Nanobody substitutions against a WYL domain-containing protein

The target is a WYL domain-containing protein from Duncaniella, possibly a single domain of it: MGVTRQIGDKPRHVVIDIDSTQAPYIESKPFHRSQKVEQRFDDGSIRISLKVVINNELVRLILGYGGHAEVIAPPELRVKVAESVIKAADRYRE

The starting nanobody, numbered sequentially rather than by an antibody scheme, is: QVQLQESGGGLVQAGGSLRLSCAASGSLNGNYVMTWYRQAPGKQREWVATMYSPNKFNYASSVEGRFTLSRDNAKNTVYLQMNSLKPEDTAVYYCNLFVQGEEYWGQGTQVTVSS

A model of the two together, with the target as the first chain:
């Protein structure tokens, strides 16, 4: 959580890498009004930042991009996304 | 149950170097992720670098190539080597540990880079 107001959730600095296939779409329809492109990589992928509350809505939004999005920070969000991906993968294991 | 201690901050001229340390005390069970954040006066805390495992790191673009993470597993300590420091690197630097679903913060260490 944030550190300056402690009744309820506060925005965190969230960093996400988006692959080249989805980068144009995310630039045209941002995740959130706070979205910034922090870096563009040579392969056409981008690194974006958001200042958002970490909640289940955010996790579901990121999961909707599947393997096209990777949470870089914070670790709390990265782990929540990773756990959901692993659980989904386990359900499809034969 | 886990306590973090940062050290190594201080005053340095632009172009200089500092090494920050973040030592974890207490019982660490399982894999852990160490992150450095920084907060300049009047600004929100921002991500600097993360060590997910001994061989997996990410850096903010503003520090990549100048800052280097390393780990001493025997001491449960992570280091942030900061080279080619710029006045815009001036901030309180916080280490953050994420382990078994719990987040721990250090007290912060001041880095001041004069021009």
């Amino acid at each position: 959580m944030g550190v300056t107001r402690q009744i309820g959730d506060k925005p965190r600095h969230v960093v996400i890498d988006i692959d080249s296939t989805q980068a144009p779409y995310i630039e045209s329809k941002p995740f959130h009004r706070s979205q910034k492109v922090e870096q563009r990589f040579d392969d056409g992928s981008i690194r974006i930042s958001l200042k958002v509350v970490i909640n289940n809505e955010l996790v579901r939004l990121i999961l909707g991009y599947g393997g096209h999005a990777e949470v870089i920070a914070p670790p709390e969000l990265r782990v929540k996304v990773a756990e959901s991906v692993i659980k989904a993968a386990d359900r499809y294991r034969e | 149950q886990v306590q973090l201690q940062e050290s190594g901050g201080g005053l340095v001229q632009a172009g200089g170097s500092l090494r920050l340390s973040c030592a974890a005390s207490g019982s660490l069970n399982g894999n852990y992720v160490m992150t450095w954040y920084r907060q300049a006066p009047g600004k929100q805390r921002e991500w600097v670098a993360t060590m997910y495992s001994p061989n997996k790191f990410n850096y903010a673009s503003s520090v990549e190539g100048r800052f280097t993470l390393s780990r001493d597993n025997a001491k449960n300590t992570v280091y942030l080597q900061m080279n080619s420091l710029k006045p815009e690197d001036t901030a309180v630097y916080y280490c953050n540990l994420f382990v078994q679903g719990e987040e721990y913060w250090g007290q912060g260490t001041q880095v001041t880079v004069s021009s």

Every structure and outcome here is computed, not measured.

The first design substitutes N to Y at position 58 in CDR2 and F to Y at position 98 in CDR3. It is a better predicted binder and becomes the current lead. Binder position 58 trades a hydrogen bond to target R47 for one to E70, staying against I72. The ring at 98 still covers target P75, E76 and V79, and binder Y52 gains contact with P75. Tyrosine may suit 58 by combining nonpolar surface with a polar tip, but neither substitution is tested alone.

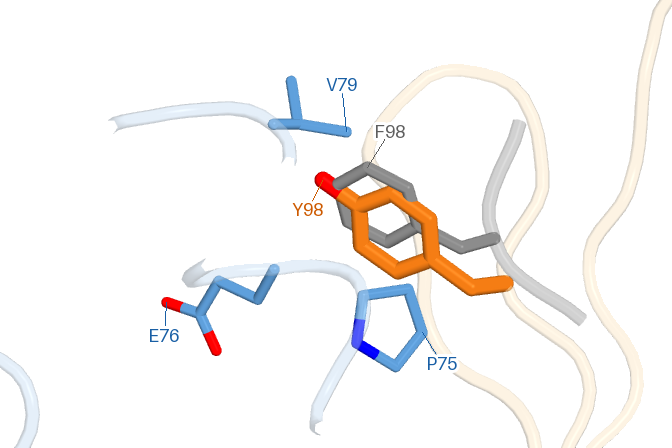
F to Y at 98, with the old side chain gray, the new one orange, and target P75, E76 and V79 blue. These views use one predicted model apiece and draw its polar contacts as dashes; the discussion ignores those that don't recur across predictions.

Y to L at position 98 with E to K at position 103, both in CDR3, is far inferior by the score. No reliable binding arrangement emerges. In the lead, binder E103 forms a salt bridge with target R12, which lysine would probably repel, while leucine lacks the flat ring that covers target P75.

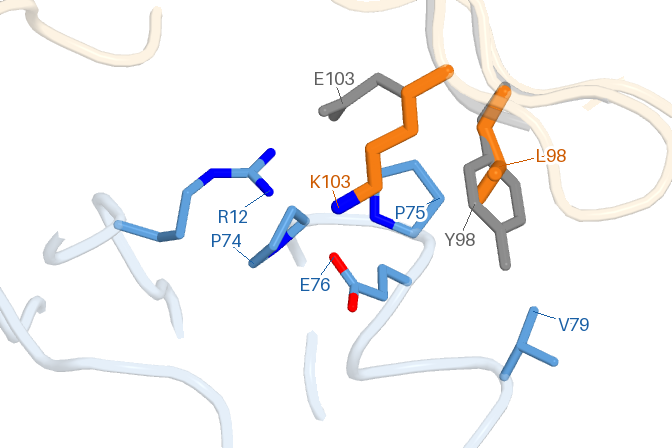
Y to L at 98 and E to K at 103, overlaid on the lead's pose near target R12 and P75.

Combining Y to A at position 52 in CDR2 with Y to R at position 98 gives a much poorer predicted binder, with no dependable pose. In the lead, binder Y52 hydrogen-bonds to the backbone of target I72 and rests against I72, P75 and R78. Alanine is presumably too short for these contacts, and arginine brings charge to a largely nonpolar patch.

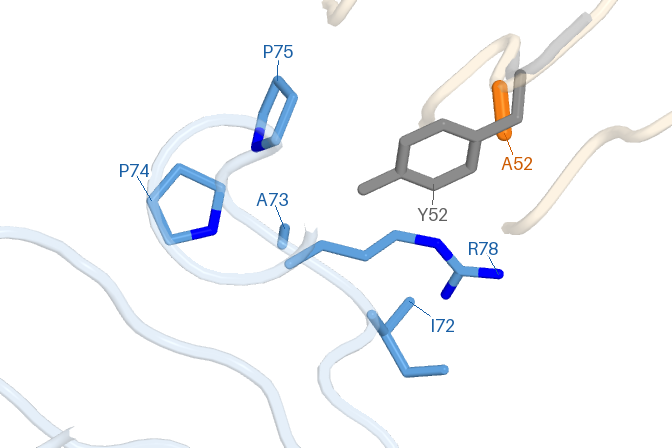
Y to A at 52, overlaid on the lead's pose near target I72, P75 and R78.

With Y to F at position 58 and Y to S at position 59, both in CDR2, the design is greatly inferior by the score. Its placement is uncertain. Phenylalanine lacks the hydroxyl that bonds to target E70. Binder Y59 bonds to target R47 through its backbone, which serine retains, so the hydroxyl is a plausible cause, though losing the ring at 59 could also matter.

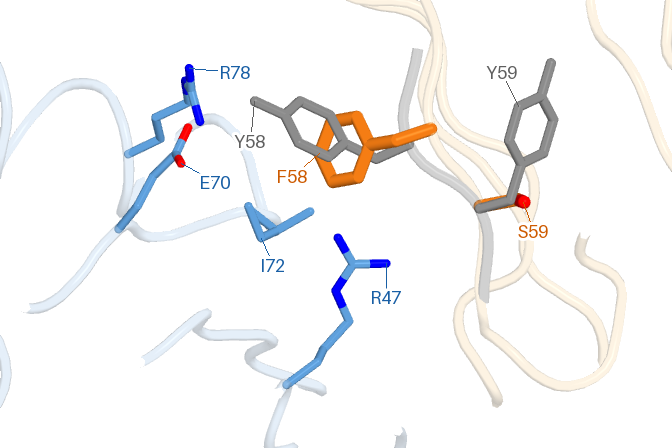
Y to F at 58 and Y to S at 59, overlaid on the lead's pose near target R47 and E70.

T to L at position 35 in CDR1, alongside Y to E at position 98, makes a far poorer predicted binder. Leucine leans on target P75, which threonine only grazes. Binder E98 keeps P75 and bonds to the backbone of target E76, but loses its packing against E76 and V79. An acid near another acid is probably a poor exchange for a ring.

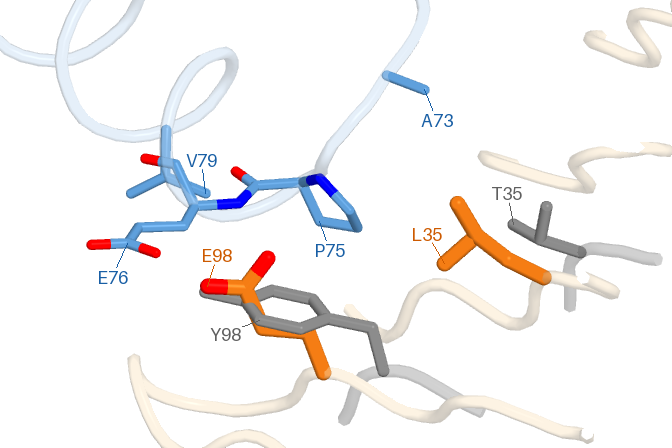
T to L at 35 and Y to E at 98, with target P75, E76 and V79.

The next design substitutes V to D at position 33 and T to H at position 35, both in CDR1. It is about level by the score, and the lead stays. Binder positions 33 and 52 lose contact with target P75 while H35 gains it, so the changes may offset each other.

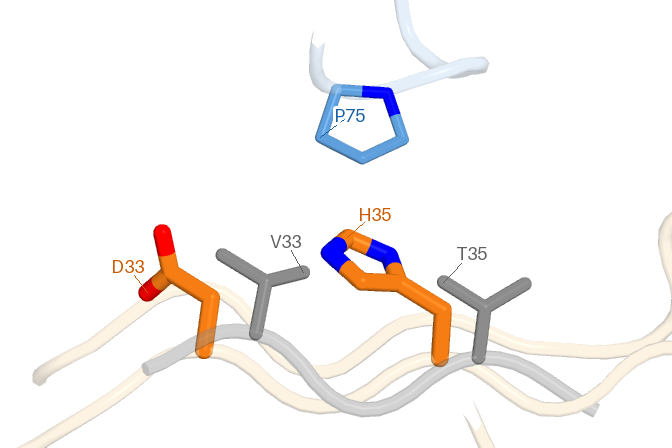
V to D at 33 and T to H at 35, with target P75.

Y to N at position 52 plus Y to R at position 58 yields a much poorer predicted binder. The model finds no convincing complex. Both rings that lie against target I72 are gone, and their polar replacements probably cover this nonpolar side chain less well.

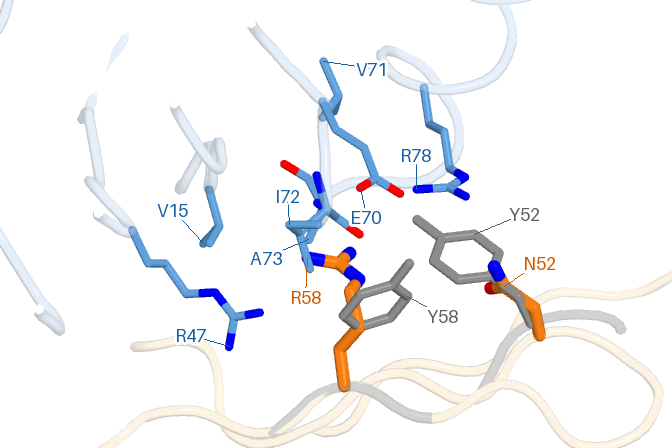
Y to N at 52 and Y to R at 58, overlaid on the lead's pose near target E70 and I72.

Pairing Y to E at position 52 with Y to R at position 58 is inferior by the score. The nanobody docks differently, without the tyrosines' hydrogen bonds. Binder E52 touches target I72 and forms a salt bridge with R47, while binder R58 meets target F41 and pairs with D17. Each also sits near the other's partner, a like charge, which may undercut the new bridges.

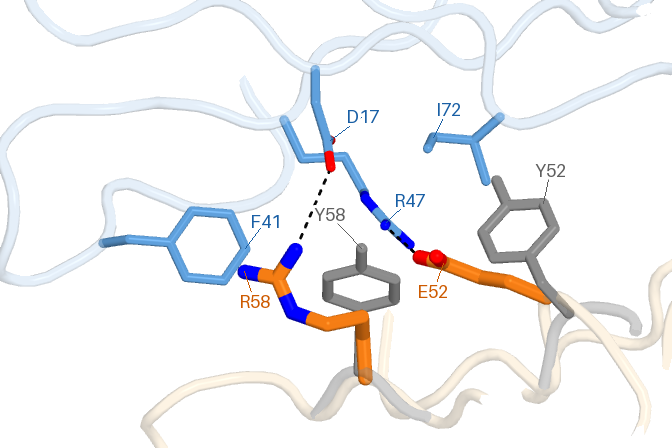
Y to E at 52 and Y to R at 58, with the old binder overlaid on the new pose near target D17 and R47.

After Y to I at position 59 and Y to H at position 98, predicted binding is essentially unchanged, so the lead is kept. Binder I59 preserves the backbone bond to target R47, suggesting that tyrosine is dispensable there. Histidine's smaller ring still meets target P75 and E76, which may suffice, although it misses V79 and binder Y52 no longer presses against I72.

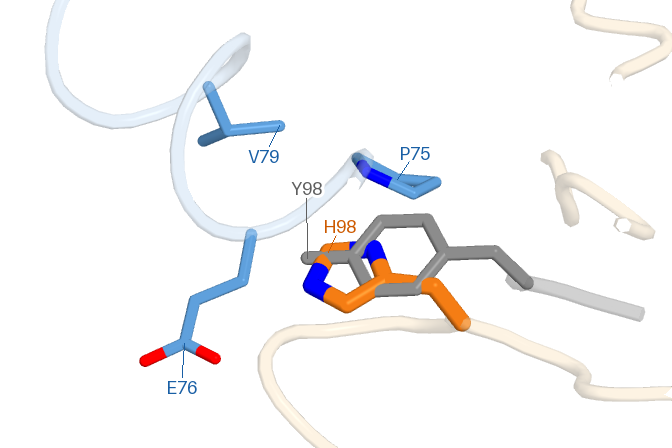
Y to H at 98, with target P75, E76 and V79.

A design with Y to E at position 58 and Y to W at position 98 is a poorer predicted binder. Binder E58 stays against target I72 and swaps the E70 hydrogen bond for a salt bridge to R47. Tryptophan touches the same residues as tyrosine. These contacts do not explain the decline.

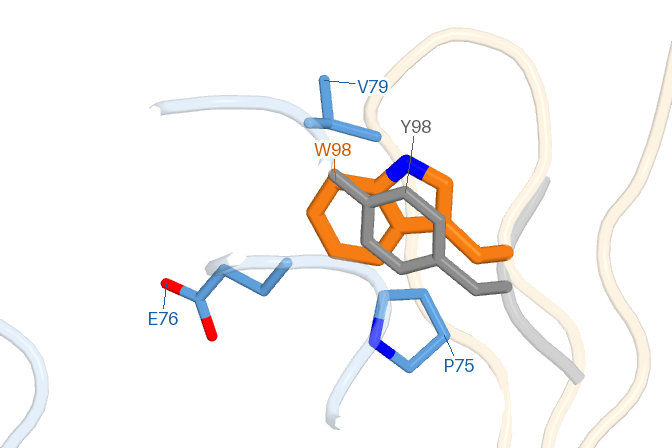
Y to W at 98, with target P75, E76 and V79.

Substituting Y to S at position 52 and Y to G at position 58 leaves the design far inferior by the score, without a trustworthy pose. Such small residues would probably leave target I72 uncovered and fail to reach the tyrosines' hydrogen-bond partners.

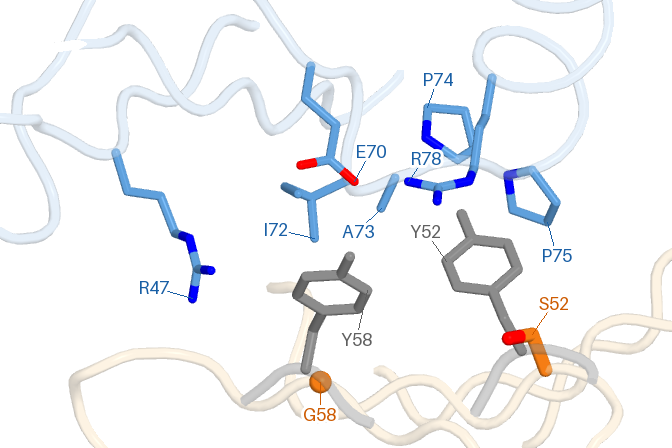
Y to S at 52 and Y to G at 58, overlaid on the lead's pose near target E70, I72 and R78.

Y to E at position 98 with E to R at position 103 produces a much poorer predicted binder. It cannot be placed with confidence. The ring and salt bridge are both removed, and repulsion may add to the cost, with binder E98 near target E76 and binder R103 near target R12.

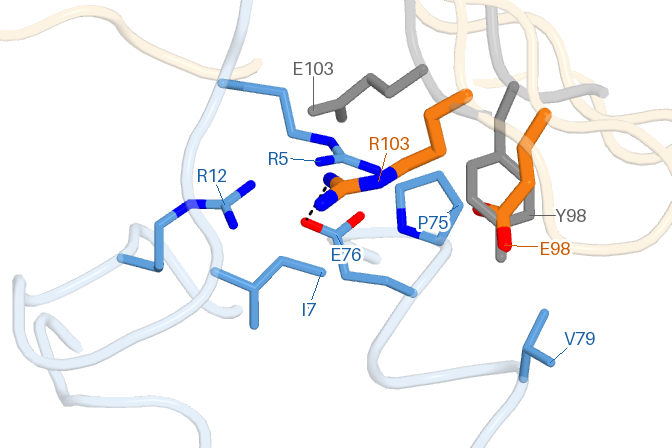
Y to E at 98 and E to R at 103, with target R12, P75 and E76.

V to S at position 33 together with Y to W at position 52 is inferior by the score. Serine only brushes target P75, where valine sits against it. Tryptophan retains target R78 but loses P75 and I72, including the backbone hydrogen bond, suggesting that an aromatic ring alone is insufficient at 52.

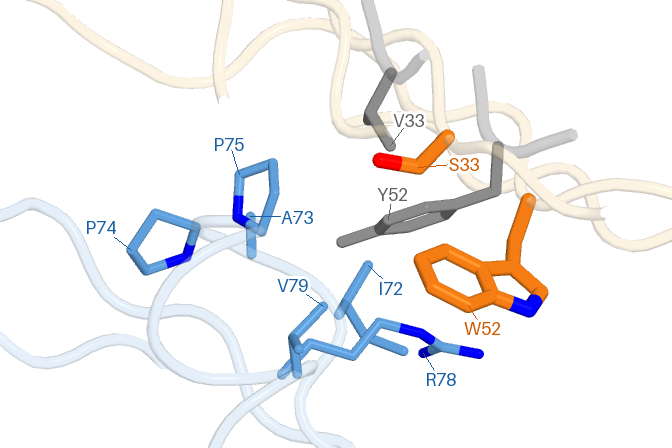
V to S at 33 and Y to W at 52, with target I72, P75 and R78.

When Y to L at position 52 accompanies E to G at position 103, the result is a far poorer predicted binder with no reliable placement. Leucine's side chain cannot hydrogen-bond to target I72 and glycine cannot pair with R12, so two separate anchors are probably lost.

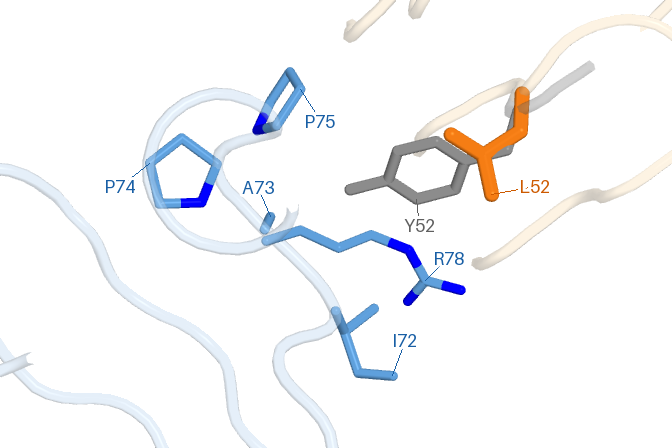
Y to L at 52, overlaid on the lead's pose near target I72, P75 and R78.

Y to I at both positions 52 and 98 is greatly inferior by the score. The pose is again unresolved. Both tyrosines contact target P75 in the lead, and branched isoleucine probably fits against proline less well than a flat ring does. The hydroxyl at 52 also disappears.

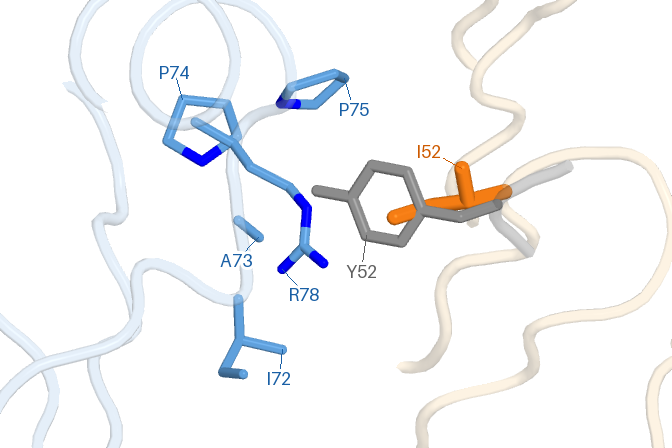
Y to I at 52, overlaid on the lead's pose near target I72, P75 and R78.

N to S at position 29 with V to I at position 33, both in CDR1, gives a better predicted binder, which becomes the current lead. Neither residue at 29 touches the target consistently. Isoleucine keeps valine's contact with target P75, and its extra carbon may improve the fit, though the contacts do not show which substitution helps.

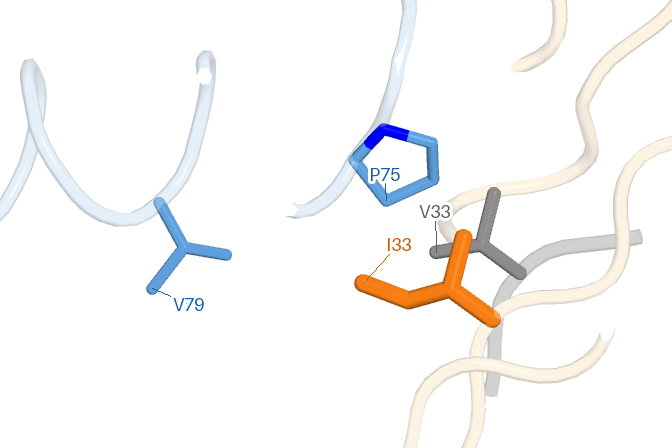
V to I at 33, with target P75 and V79.

On this lead, S to V at position 53 in CDR2 and Q to D at position 100 in CDR3 make a design that is inferior by the score. Neither position has a lasting target contact before or after, so the interface offers no explanation.

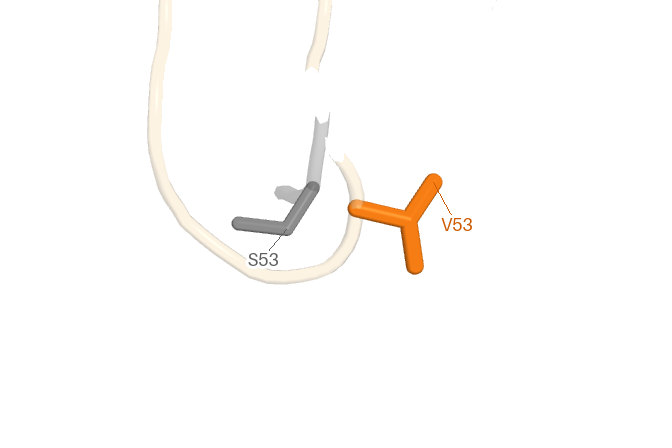
S to V at 53, with no target residue near enough to draw.

The best design overall carries N to S at 29, V to I at 33, N to Y at 58 and F to Y at 98. It is a far better predicted binder than the start, with a moderately confident interface.

Its sequence is: QVQLQESGGGLVQAGGSLRLSCAASGSLSGNYIMTWYRQAPGKQREWVATMYSPNKFYYASSVEGRFTLSRDNAKNTVYLQMNSLKPEDTAVYYCNLYVQGEEYWGQGTQVTVSS

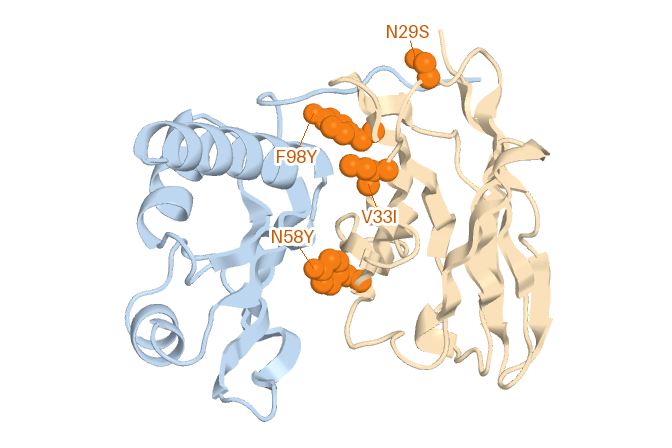
The whole final complex, with the target pale blue, the binder pale orange and the substituted side chains as orange spheres.

For this target, the predictions favor covering I72 and P75 with rings and nonpolar side chains, supported by polar contacts. On the binder, that means tyrosine at 52 to reach the target's I72 backbone, tyrosine at 58 to reach E70, and a ring such as tyrosine or histidine at 98. They also favor isoleucine at 33 against target P75 and glutamate at 103 opposite R12. Binder position 59 contributes through its backbone and tolerates isoleucine. The binder's framework residues Q44, R45, W47 and S61 also carry the interface, but alternatives are untested. The predictions argue against replacing the tyrosines at 52 and 58, removing the ring at 98, or losing the negative charge at 103. Because all substitutions come in pairs, each single-position preference remains an inference.